Mutating an antibody Fv against a YdcF family protein

The target is a YdcF family protein from Opitutaceae: MSLPAAEIVYRYLAPRSPLPGEPCDAIIGFGHFDLRIARHCGHLWQAGAAPRLIFTGGVGAGSADLGQPEATAFAATLRAEFPLIPTEALLIEPDSTNTGENVRFTLERARAAGWALDRVVLVATPFRQRRVMRTWQAQGPVGSIALASPPPSDFDQDIARFAEKQENLVAQLPGEIDRLISYANHGWITSETVPAEVLTAAHELRR

The starting Fv, with heavy (HC) and light (LC) chains each numbered sequentially: VH: DVQLKQSGPGLVQPSQSLSITCTVSGFSLTKFSMHWVRQSPGKGLEWLGVILVNGKPYYNAAFISRLTISKDNSKSQVFFKMNSLQANDTGIYYCGRGMARWMLTYWGQGTSVTVSS VL: DIQMTQTTSSLSASLGDRVTISCRASQDIRHYANWYQQKPDGTVKLLIYYAKSLQSGVPSRFSGSGSGTDYSLTISNLEQEDIATYFCQQSSSSSATFGGGTKLEIK

This is the structural model for those sequences.
């Protein structure tokens, strides 16, 4: 049983920033099959975290059963559950197929709309949150401040949620640590020293 | 420093109106929505309504017929008015920063309201 | 509406104790549980949001836990200033609702 090791890795991958002291420019939801991203963005808007929302994500391997781009599915969820959010507050970027493209295509759409991205809240499925933060730091606007806000989660419930989609969350955790290291070496994301406890836990999961 | 300061009446006669002003400092009403919540004996805390950054109010359906929320951004003030008060409206009324369906991160000090016969 | 139930309406404890206050939702609230402290003078502040996240400026002796329908607030190493009433709240639905409160007293 390696659940303690898996939970150590999961918690490292899912950072959460303090609530902002003043509103950010935008809340940005990064595409995945996890519709909690859209709901959490709606909750953040209601809490006053930012006046604007951007959903980014096309059709990925794990999201093909959504029947539409991830960003479009997120928009449908938001409109159904958060009717007070004005239609013009939301931008949709439905063409990206990876996290780097999520960031770059979001910048293109925001620039075309005249939206500032100096301070942003980034929302991803919990185990991807750290890599999304580091991708934004490397490829986002110079000097932009990003706050991490993954959907509220419980590790055991996330295991079950992924299993419902025929995905094994625990099996994906070591690979996410590997990507943090290798993508930084390629300059695709910012580098960060991964704590020894997390590296040990990831190694144990591979056994 | 974020502060929410409430004016307050004490005693209100039945069928009369309640008016409370929430004056804010440390943030702009053009950036944050403002909520009203009351605490009553027997019912506990109840959300009453919100005024959004664009000035559009939304109310708890139980209060919509007698509640008006408005604001003046230049004065940093939010106004709460409730008509036709009855004894069961006795309680403590709070303004708070945030959305109606979301957490209130900062609260006013509360306005104690007694509706006596 | 989602009902939030705090079955313990009052609780007495000694300085230095570890105290746990429970809250149950009538349905799954997906970790959108928040905890508020109301001091005897009526002032209220947010302590915990999203079930487990500590609000800025709140002492680390406060912590939150739970999932699904069952949530709790724990105060370790109880101090005199912790005399207050504690409320849980769900913000999972459009009609955010509060628990009835738990009054904490020091023996």
């Amino acid at each position: 049983m390696s659940l303690p090791a898996a939970e150590i890795v999961y918690r490292y991958l899912a950072p959460r920033s303090p609530l902002p002291g003043e509103p950010c420019d935008a809340i940005i939801g990064f595409g995945h099959f996890d519709l909690r991203i859209a709901r959490h963005c709606g909750h953040l808007w209601q809490a006053g975290a930012a006046p604007r929302l951007i959903f980014t994500g096309g059709v990925g391997a794990g999201s093909a059963d959504l029947g539409q781009p991830e960003a479009t599915a997120f928009a449908a969820t938001l409109r159904a559950e958060f009717p007070l959010i004005p239609t013009e507050a939301l931008l949709i970027e439905p063409d990206s197929t990876n996290t780097g493209e999520n960031v770059r295509f979001t910048l293109e759409r925001a620039r075309a709309a005249g939206w500032a991205l100096d301070r942003v809240v980034l929302v991803a499925t919990p185990f991807r949150q750290r890599r999304v933060m580091r991708t934004w730091q490397a490829q986002g606007p110079v000097g932009s401040i990003a706050l991490a806000s993954p959907p509220p989660s419980d590790f055991d419930q996330d295991i079950a949620r992924f299993a419902e989609k025929q995905e094994n969350l625990v099996a994906q955790l070591p690979g996410e640590i590997d990507r943090l290291i290798s993508y930084a070496n390629h300059g695709w994301i910012t580098s960060e020293t991964v704590p020894a406890e997390v590296l040990t836990a990831a190694h144990e999961l591979r056994r | 420093d974020v502060q929410l300061k409430q004016s307050g009446p004490g005693l209100v006669q039945p069928s009369q109106s309640l008016s409370i002003t929430c004056t804010v400092s440390g943030f702009s009403l053009t950036k944050f929505s403002m909520h009203w919540v009351r605490q009553s004996p027997g019912k506990g805390l109840e959300w009453l309504g919100v005024i959004l950054v664009n000035g559009k109010p939304y109310y708890n359906a139980a209060f919509i017929s007698r509640l008006t929320i408005s604001k003046d951004n230049s004065k940093s003030q939010v106004f709460f008015k409730m008509n036709s008060l009855q004894a069961n409206d006795t309680g403590i009324y709070y303004c708070g920063r945030g959305m109606a369906r979301w957490m209130l991160t900062y609260w006013g000090q509360g306005t104690s309201v007694t509706v006596s016969s | 509406d989602i009902q939030m139930t705090q079955t313990t309406s009052s609780l007495s404890a000694s300085l230095g104790d570890r105290v746990t206050i429970s809250c149950r939702a009538s349905q799954d609230i997906r970790h959108y549980a928040n905890w508020y402290q109301q001091k005897p003078d009526g002032t209220v502040k947010l302590l915990i949001y999203y079930a487990k996240s500590l609000q800025s400026g709140v002492p680390s002796r406060f912590s939150g836990s739970g999932s699904g329908t069952d949530y709790s607030l724990t105060i370790s190493n109880l101090e005199q200033e912790d005399i207050a009433t504690y409320f849980c709240q769900q913000s999972s639905s459009s009609s955010a609702t509060f628990g009835g409160g738990t009054k904490l007293e020091i023996k």

All structures and binding effects here are computed predictions, not laboratory measurements.

The first candidate, LC Y49M, is computed to bind more weakly. This framework tyrosine rests against target L19, and with methionine the Fv cannot be placed reliably. The leucine may prefer a flat ring to a flexible chain, and the tyrosine stays.

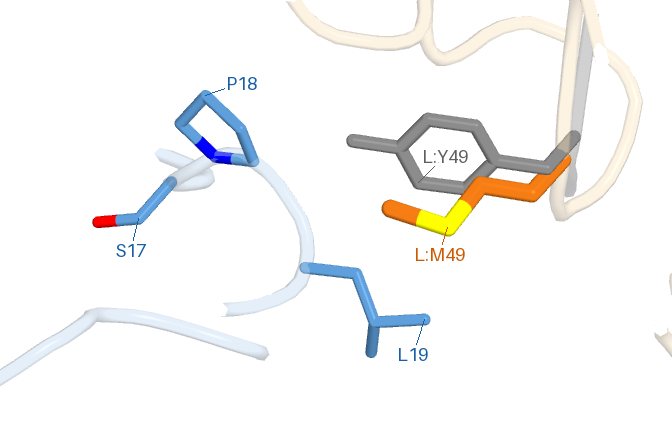
LC Y49M, with the old side chain in gray, the new one in orange, and target S17, P18 and L19 in blue. The close-ups each come from a single predicted structure, whose polar contacts are dashed; only those that persist from model to model count as bonds in the text.

The HC S33N/Y58A change increases predicted affinity. In CDR-H1, asparagine only grazes target Q46, as serine did, while in CDR-H2 alanine gives up the tyrosine's packing against target L84. These contacts do not explain the gain, and neither mutation can be credited alone. The pair becomes the best design so far.

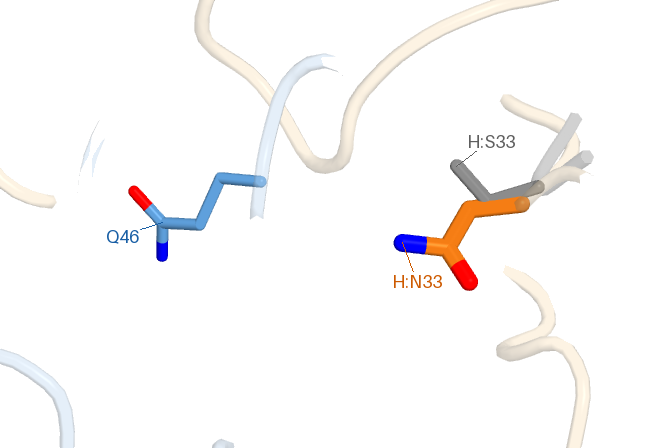
HC S33N beside target Q46.

Tried again on this background, LC Y49M is expected to weaken binding greatly. Removing the ring from target L19 again leaves no dependable pose, and the mutation is dropped.

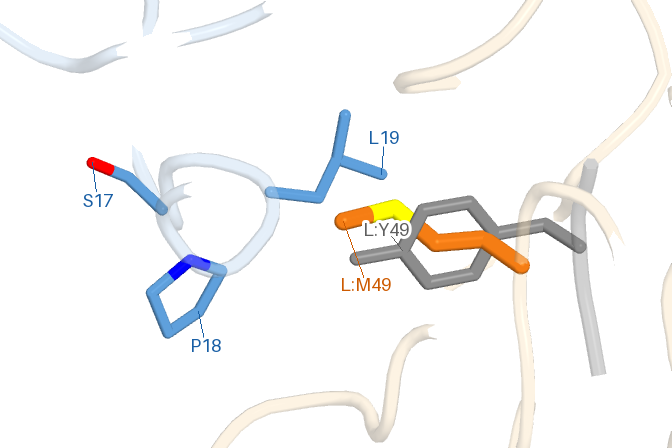
LC Y49M with target S17, P18 and L19.

For LC Y32L, the computation gives much weaker binding. This CDR-L1 tyrosine hydrogen-bonds to target H40 and lies against H40, H43 and P152. The variant's placement is uncertain, but leucine has neither the hydroxyl nor the aromatic face, and either loss could matter. The tyrosine is retained.

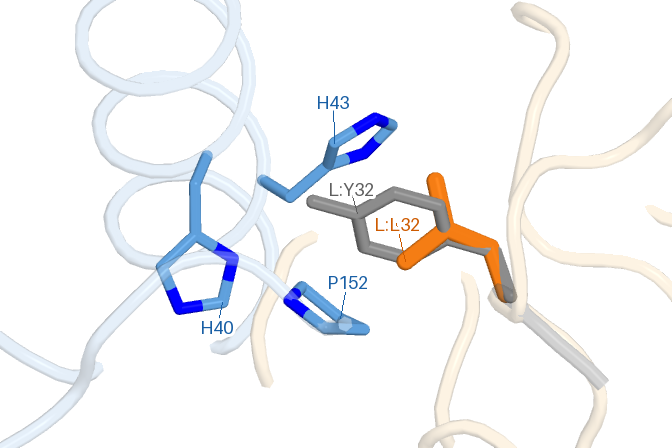
LC Y32L, with the variant laid onto the earlier design's pose, near target H40, H43 and P152.

The LC H31F change raises modelled affinity and is kept. In CDR-L1, phenylalanine preserves the histidine's packing on target P152, S153 and D154 and also reaches Q157, while LC K52 gains a hydrogen bond to the target S153 backbone. A slightly larger, nonpolar ring seems to cover this stretch better.

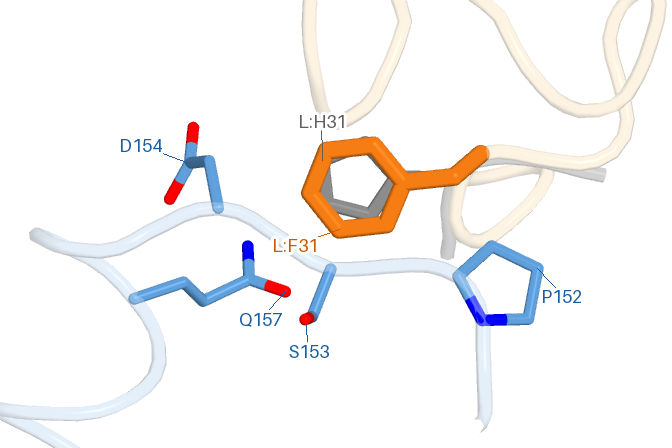
LC H31F against target P152, S153, D154 and Q157.

The prediction is that HC M99I/LC Y49Q weakens binding sharply. Beforehand, HC M99 in CDR-H3 contacts target P20 and LC Y49 contacts target L19; afterwards no convincing pose emerges. I suspect the lost tyrosine, given the earlier methionine results, but the isoleucine's share cannot be separated. Neither is kept.

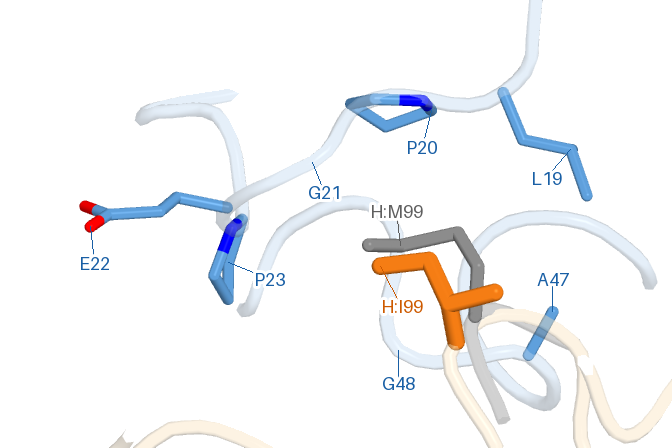
HC M99I with target L19 through P23, A47 and G48.

HC R101E/LC S53E is computed to bind more tightly. In CDR-L2, the serine's hydrogen bond to target R16 becomes a salt bridge with added packing, a natural pairing of opposite charges. In CDR-H3, HC 101 moves from target Q46 and A47 to L19, and elsewhere HC L52 picks up target W45 and L84. Either mutation could be responsible, and both go forward.

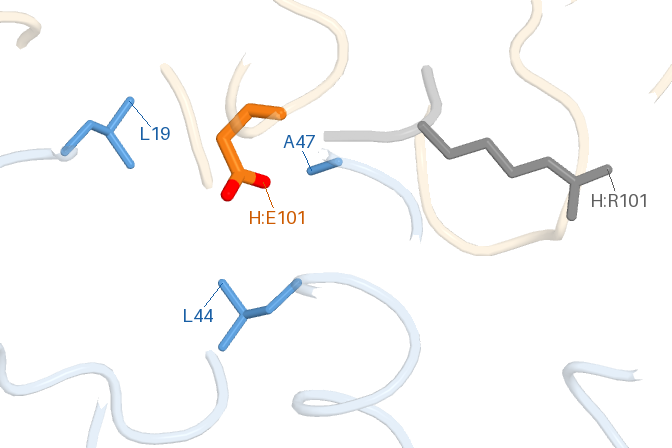
HC R101E, with the old binder laid onto the new pose, near target L19, L44 and A47.

Within CDR-H3, HC M99H increases predicted affinity. The methionine, by now lying against target E22, gives way to a histidine that packs against target L19 and hydrogen-bonds to the P20 backbone. A ring able to do both apparently outweighs the loss of a backbone hydrogen bond between HC A100 and target A47. This is now the best design so far.

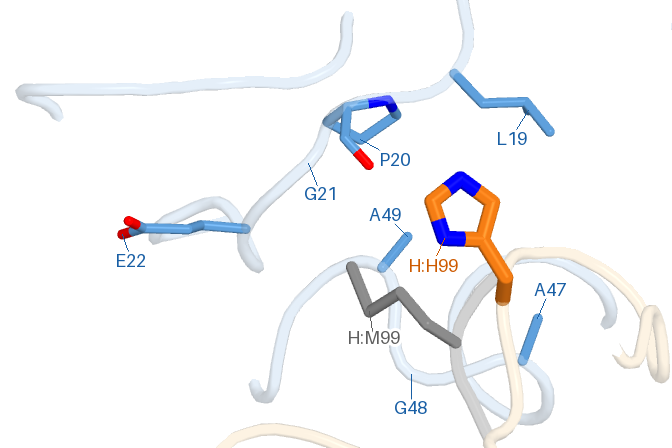
HC M99H among target L19 through E22 and A47 through A49.

LC Y32W/K52T is expected to weaken binding severely. LC Y32 is engaged with target H40, H43 and P152, whereas LC K52 in CDR-L2 only brushes target S153 here. The candidate has no trustworthy pose and is discarded. Tryptophan may be too bulky or miss the tyrosine's hydrogen bond, although the threonine could also contribute.

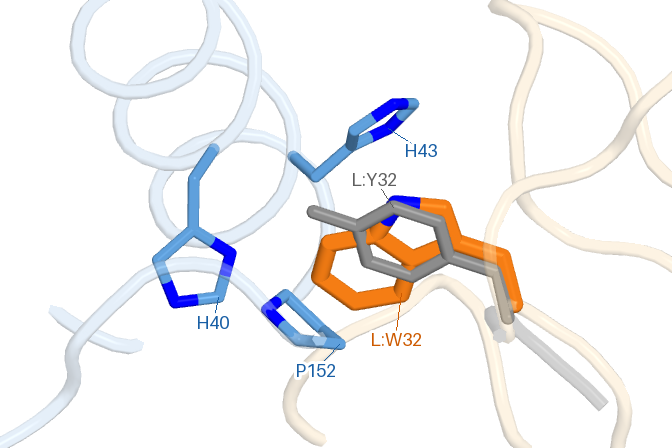
LC Y32W near target H40, H43 and P152.

For HC N33T, the computed result is weaker binding. In the best design so far, the asparagine has come to hydrogen-bond with the target Q46 backbone. Threonine merely skims target Q46, A47 and G48, and HC L52 loses its packing on target W45. The shorter side chain probably cannot reach the backbone, and asparagine stays.

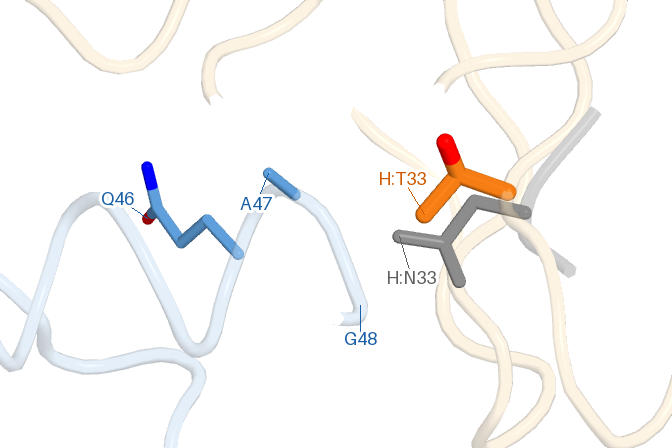
HC N33T beside target Q46, A47 and G48.

The HC F32S/E101L change greatly decreases predicted affinity. In CDR-H1, serine all but loses the phenylalanine's contact with target P23. HC E101, here packed against target H43 and hydrogen-bonded to it and to the L44 backbone, becomes a leucine that hardly meets target L44 and A47. HC A100 also leaves target L19, and a new hydrogen bond from HC R97 to the target G21 backbone evidently does not compensate. Either mutation could be costly, and both are dropped.

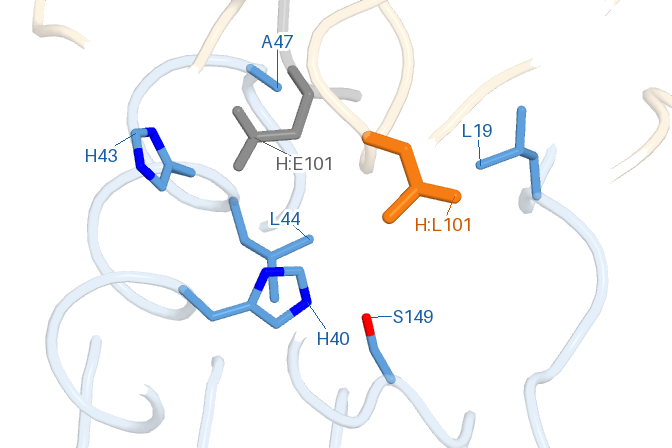
HC E101L with target L19, H40, H43, L44, A47 and S149.

The modelling suggests that HC M103P weakens binding by a wide margin. This CDR-H3 methionine leans on target L19, which proline scarcely reaches, and HC L52 comes away from target W45. Proline's constrained backbone may also distort the loop. The methionine remains.

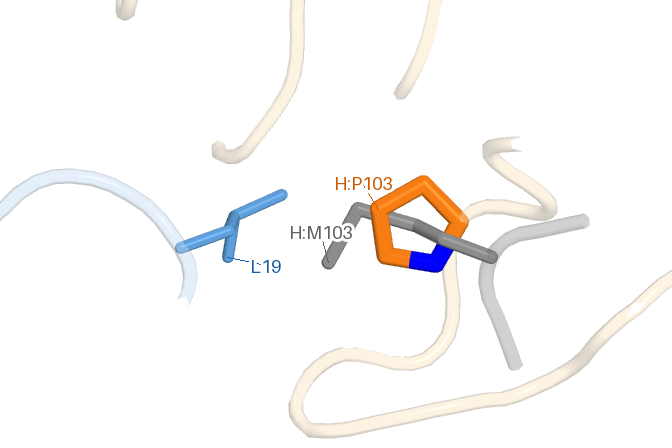
HC M103P next to target L19.

HC W102V is computed to bind more tightly and is carried forward. For all its size, this CDR-H3 tryptophan makes only glancing contact with target Q46 and A47, whereas valine sits against target L19. Its neighbour HC A100 trades target L19 for P20 and A49, forming a backbone-to-backbone hydrogen bond with the latter. My reading is that the smaller residue lets the loop seat more snugly.

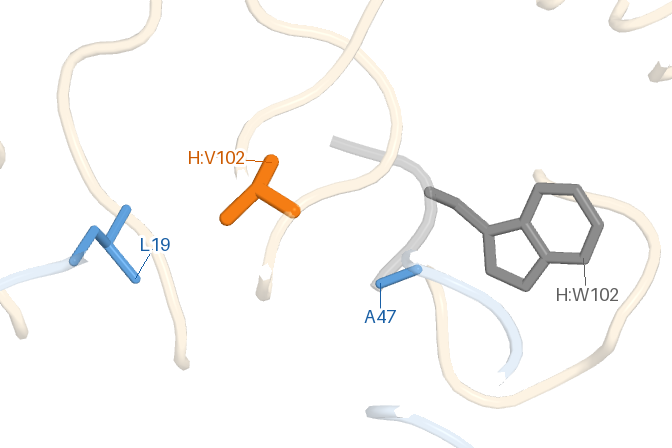
HC W102V, with the old binder laid onto the new pose, near target L19 and A47.

The LC Y32T change lowers predicted affinity steeply and is not kept. The Fv has no well-defined placement without the tyrosine on target H40, H43 and P152. Threonine does offer a hydroxyl, but presumably lacks the reach and packing surface that the ring supplies.

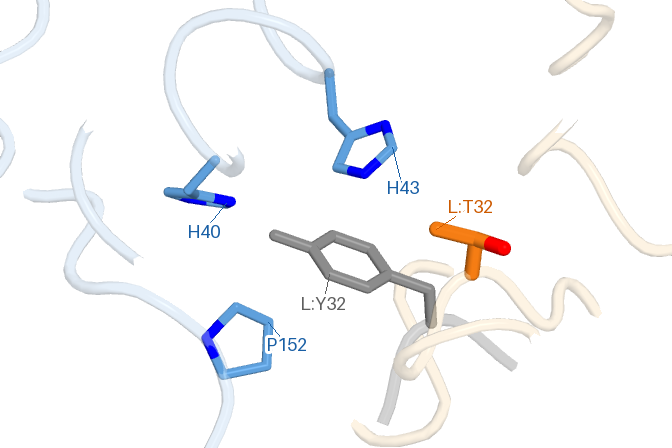
LC Y32T with target H40, H43 and P152.

HC N33I is expected to weaken binding greatly. Isoleucine packs against target A47 and G48 but cannot make the asparagine's hydrogen bond to the target Q46 backbone. The candidate is set aside even though HC H99 gains packing and a backbone hydrogen bond with target P20. Together with the threonine result, this suggests that the polar link at HC 33 is worth more than added packing.

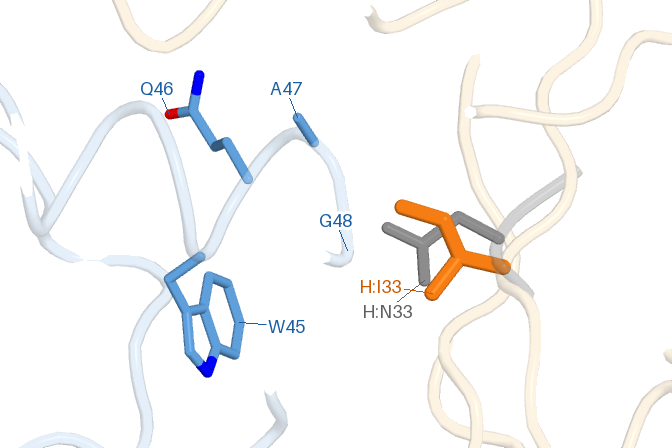
HC N33I beside target W45, Q46, A47 and G48.

The best design overall carries HC S33N/Y58A/M99H/R101E/W102V and LC H31F/S53E. It is predicted to bind far better than the starting Fv, with a confidently modelled interface.

Its sequence is: VH: DVQLKQSGPGLVQPSQSLSITCTVSGFSLTKFNMHWVRQSPGKGLEWLGVILVNGKPAYNAAFISRLTISKDNSKSQVFFKMNSLQANDTGIYYCGRGHAEVMLTYWGQGTSVTVSS VL: DIQMTQTTSSLSASLGDRVTISCRASQDIRFYANWYQQKPDGTVKLLIYYAKELQSGVPSRFSGSGSGTDYSLTISNLEQEDIATYFCQQSSSSSATFGGGTKLEIK

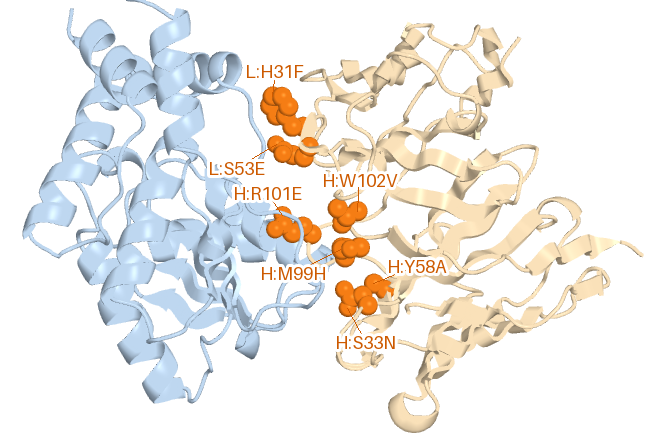
The whole final complex, with the target in pale blue, the binder in pale orange, and side chains that differ from the start as orange spheres.

The predictions favor a binder that gathers side chains around target L19: a tyrosine at LC 49, and HC H99, E101 and a compact V102 from CDR-H3, with HC A100 bonded to the target A49 backbone. Further along the same target loop, HC F32 covers target P23 and HC K31 forms a salt bridge with target E22.

Around target H40, H43 and P152 through Q157, they favor aromatic rings, notably tyrosine at LC 32 and phenylalanine at LC 31, with the untested LC Y50 alongside. The preferred polar partners are an asparagine at HC 33 for the target Q46 backbone and a glutamate at LC 53 for target R16, though the latter is tested only together with HC R101E.

They argue against replacing LC Y32 or LC Y49, since every candidate that does so loses a reliable pose. They also disfavor threonine or isoleucine at HC 33, a bulky tryptophan at HC 102, proline at HC 103, and removing the HC F32 ring together with the HC E101 carboxylate.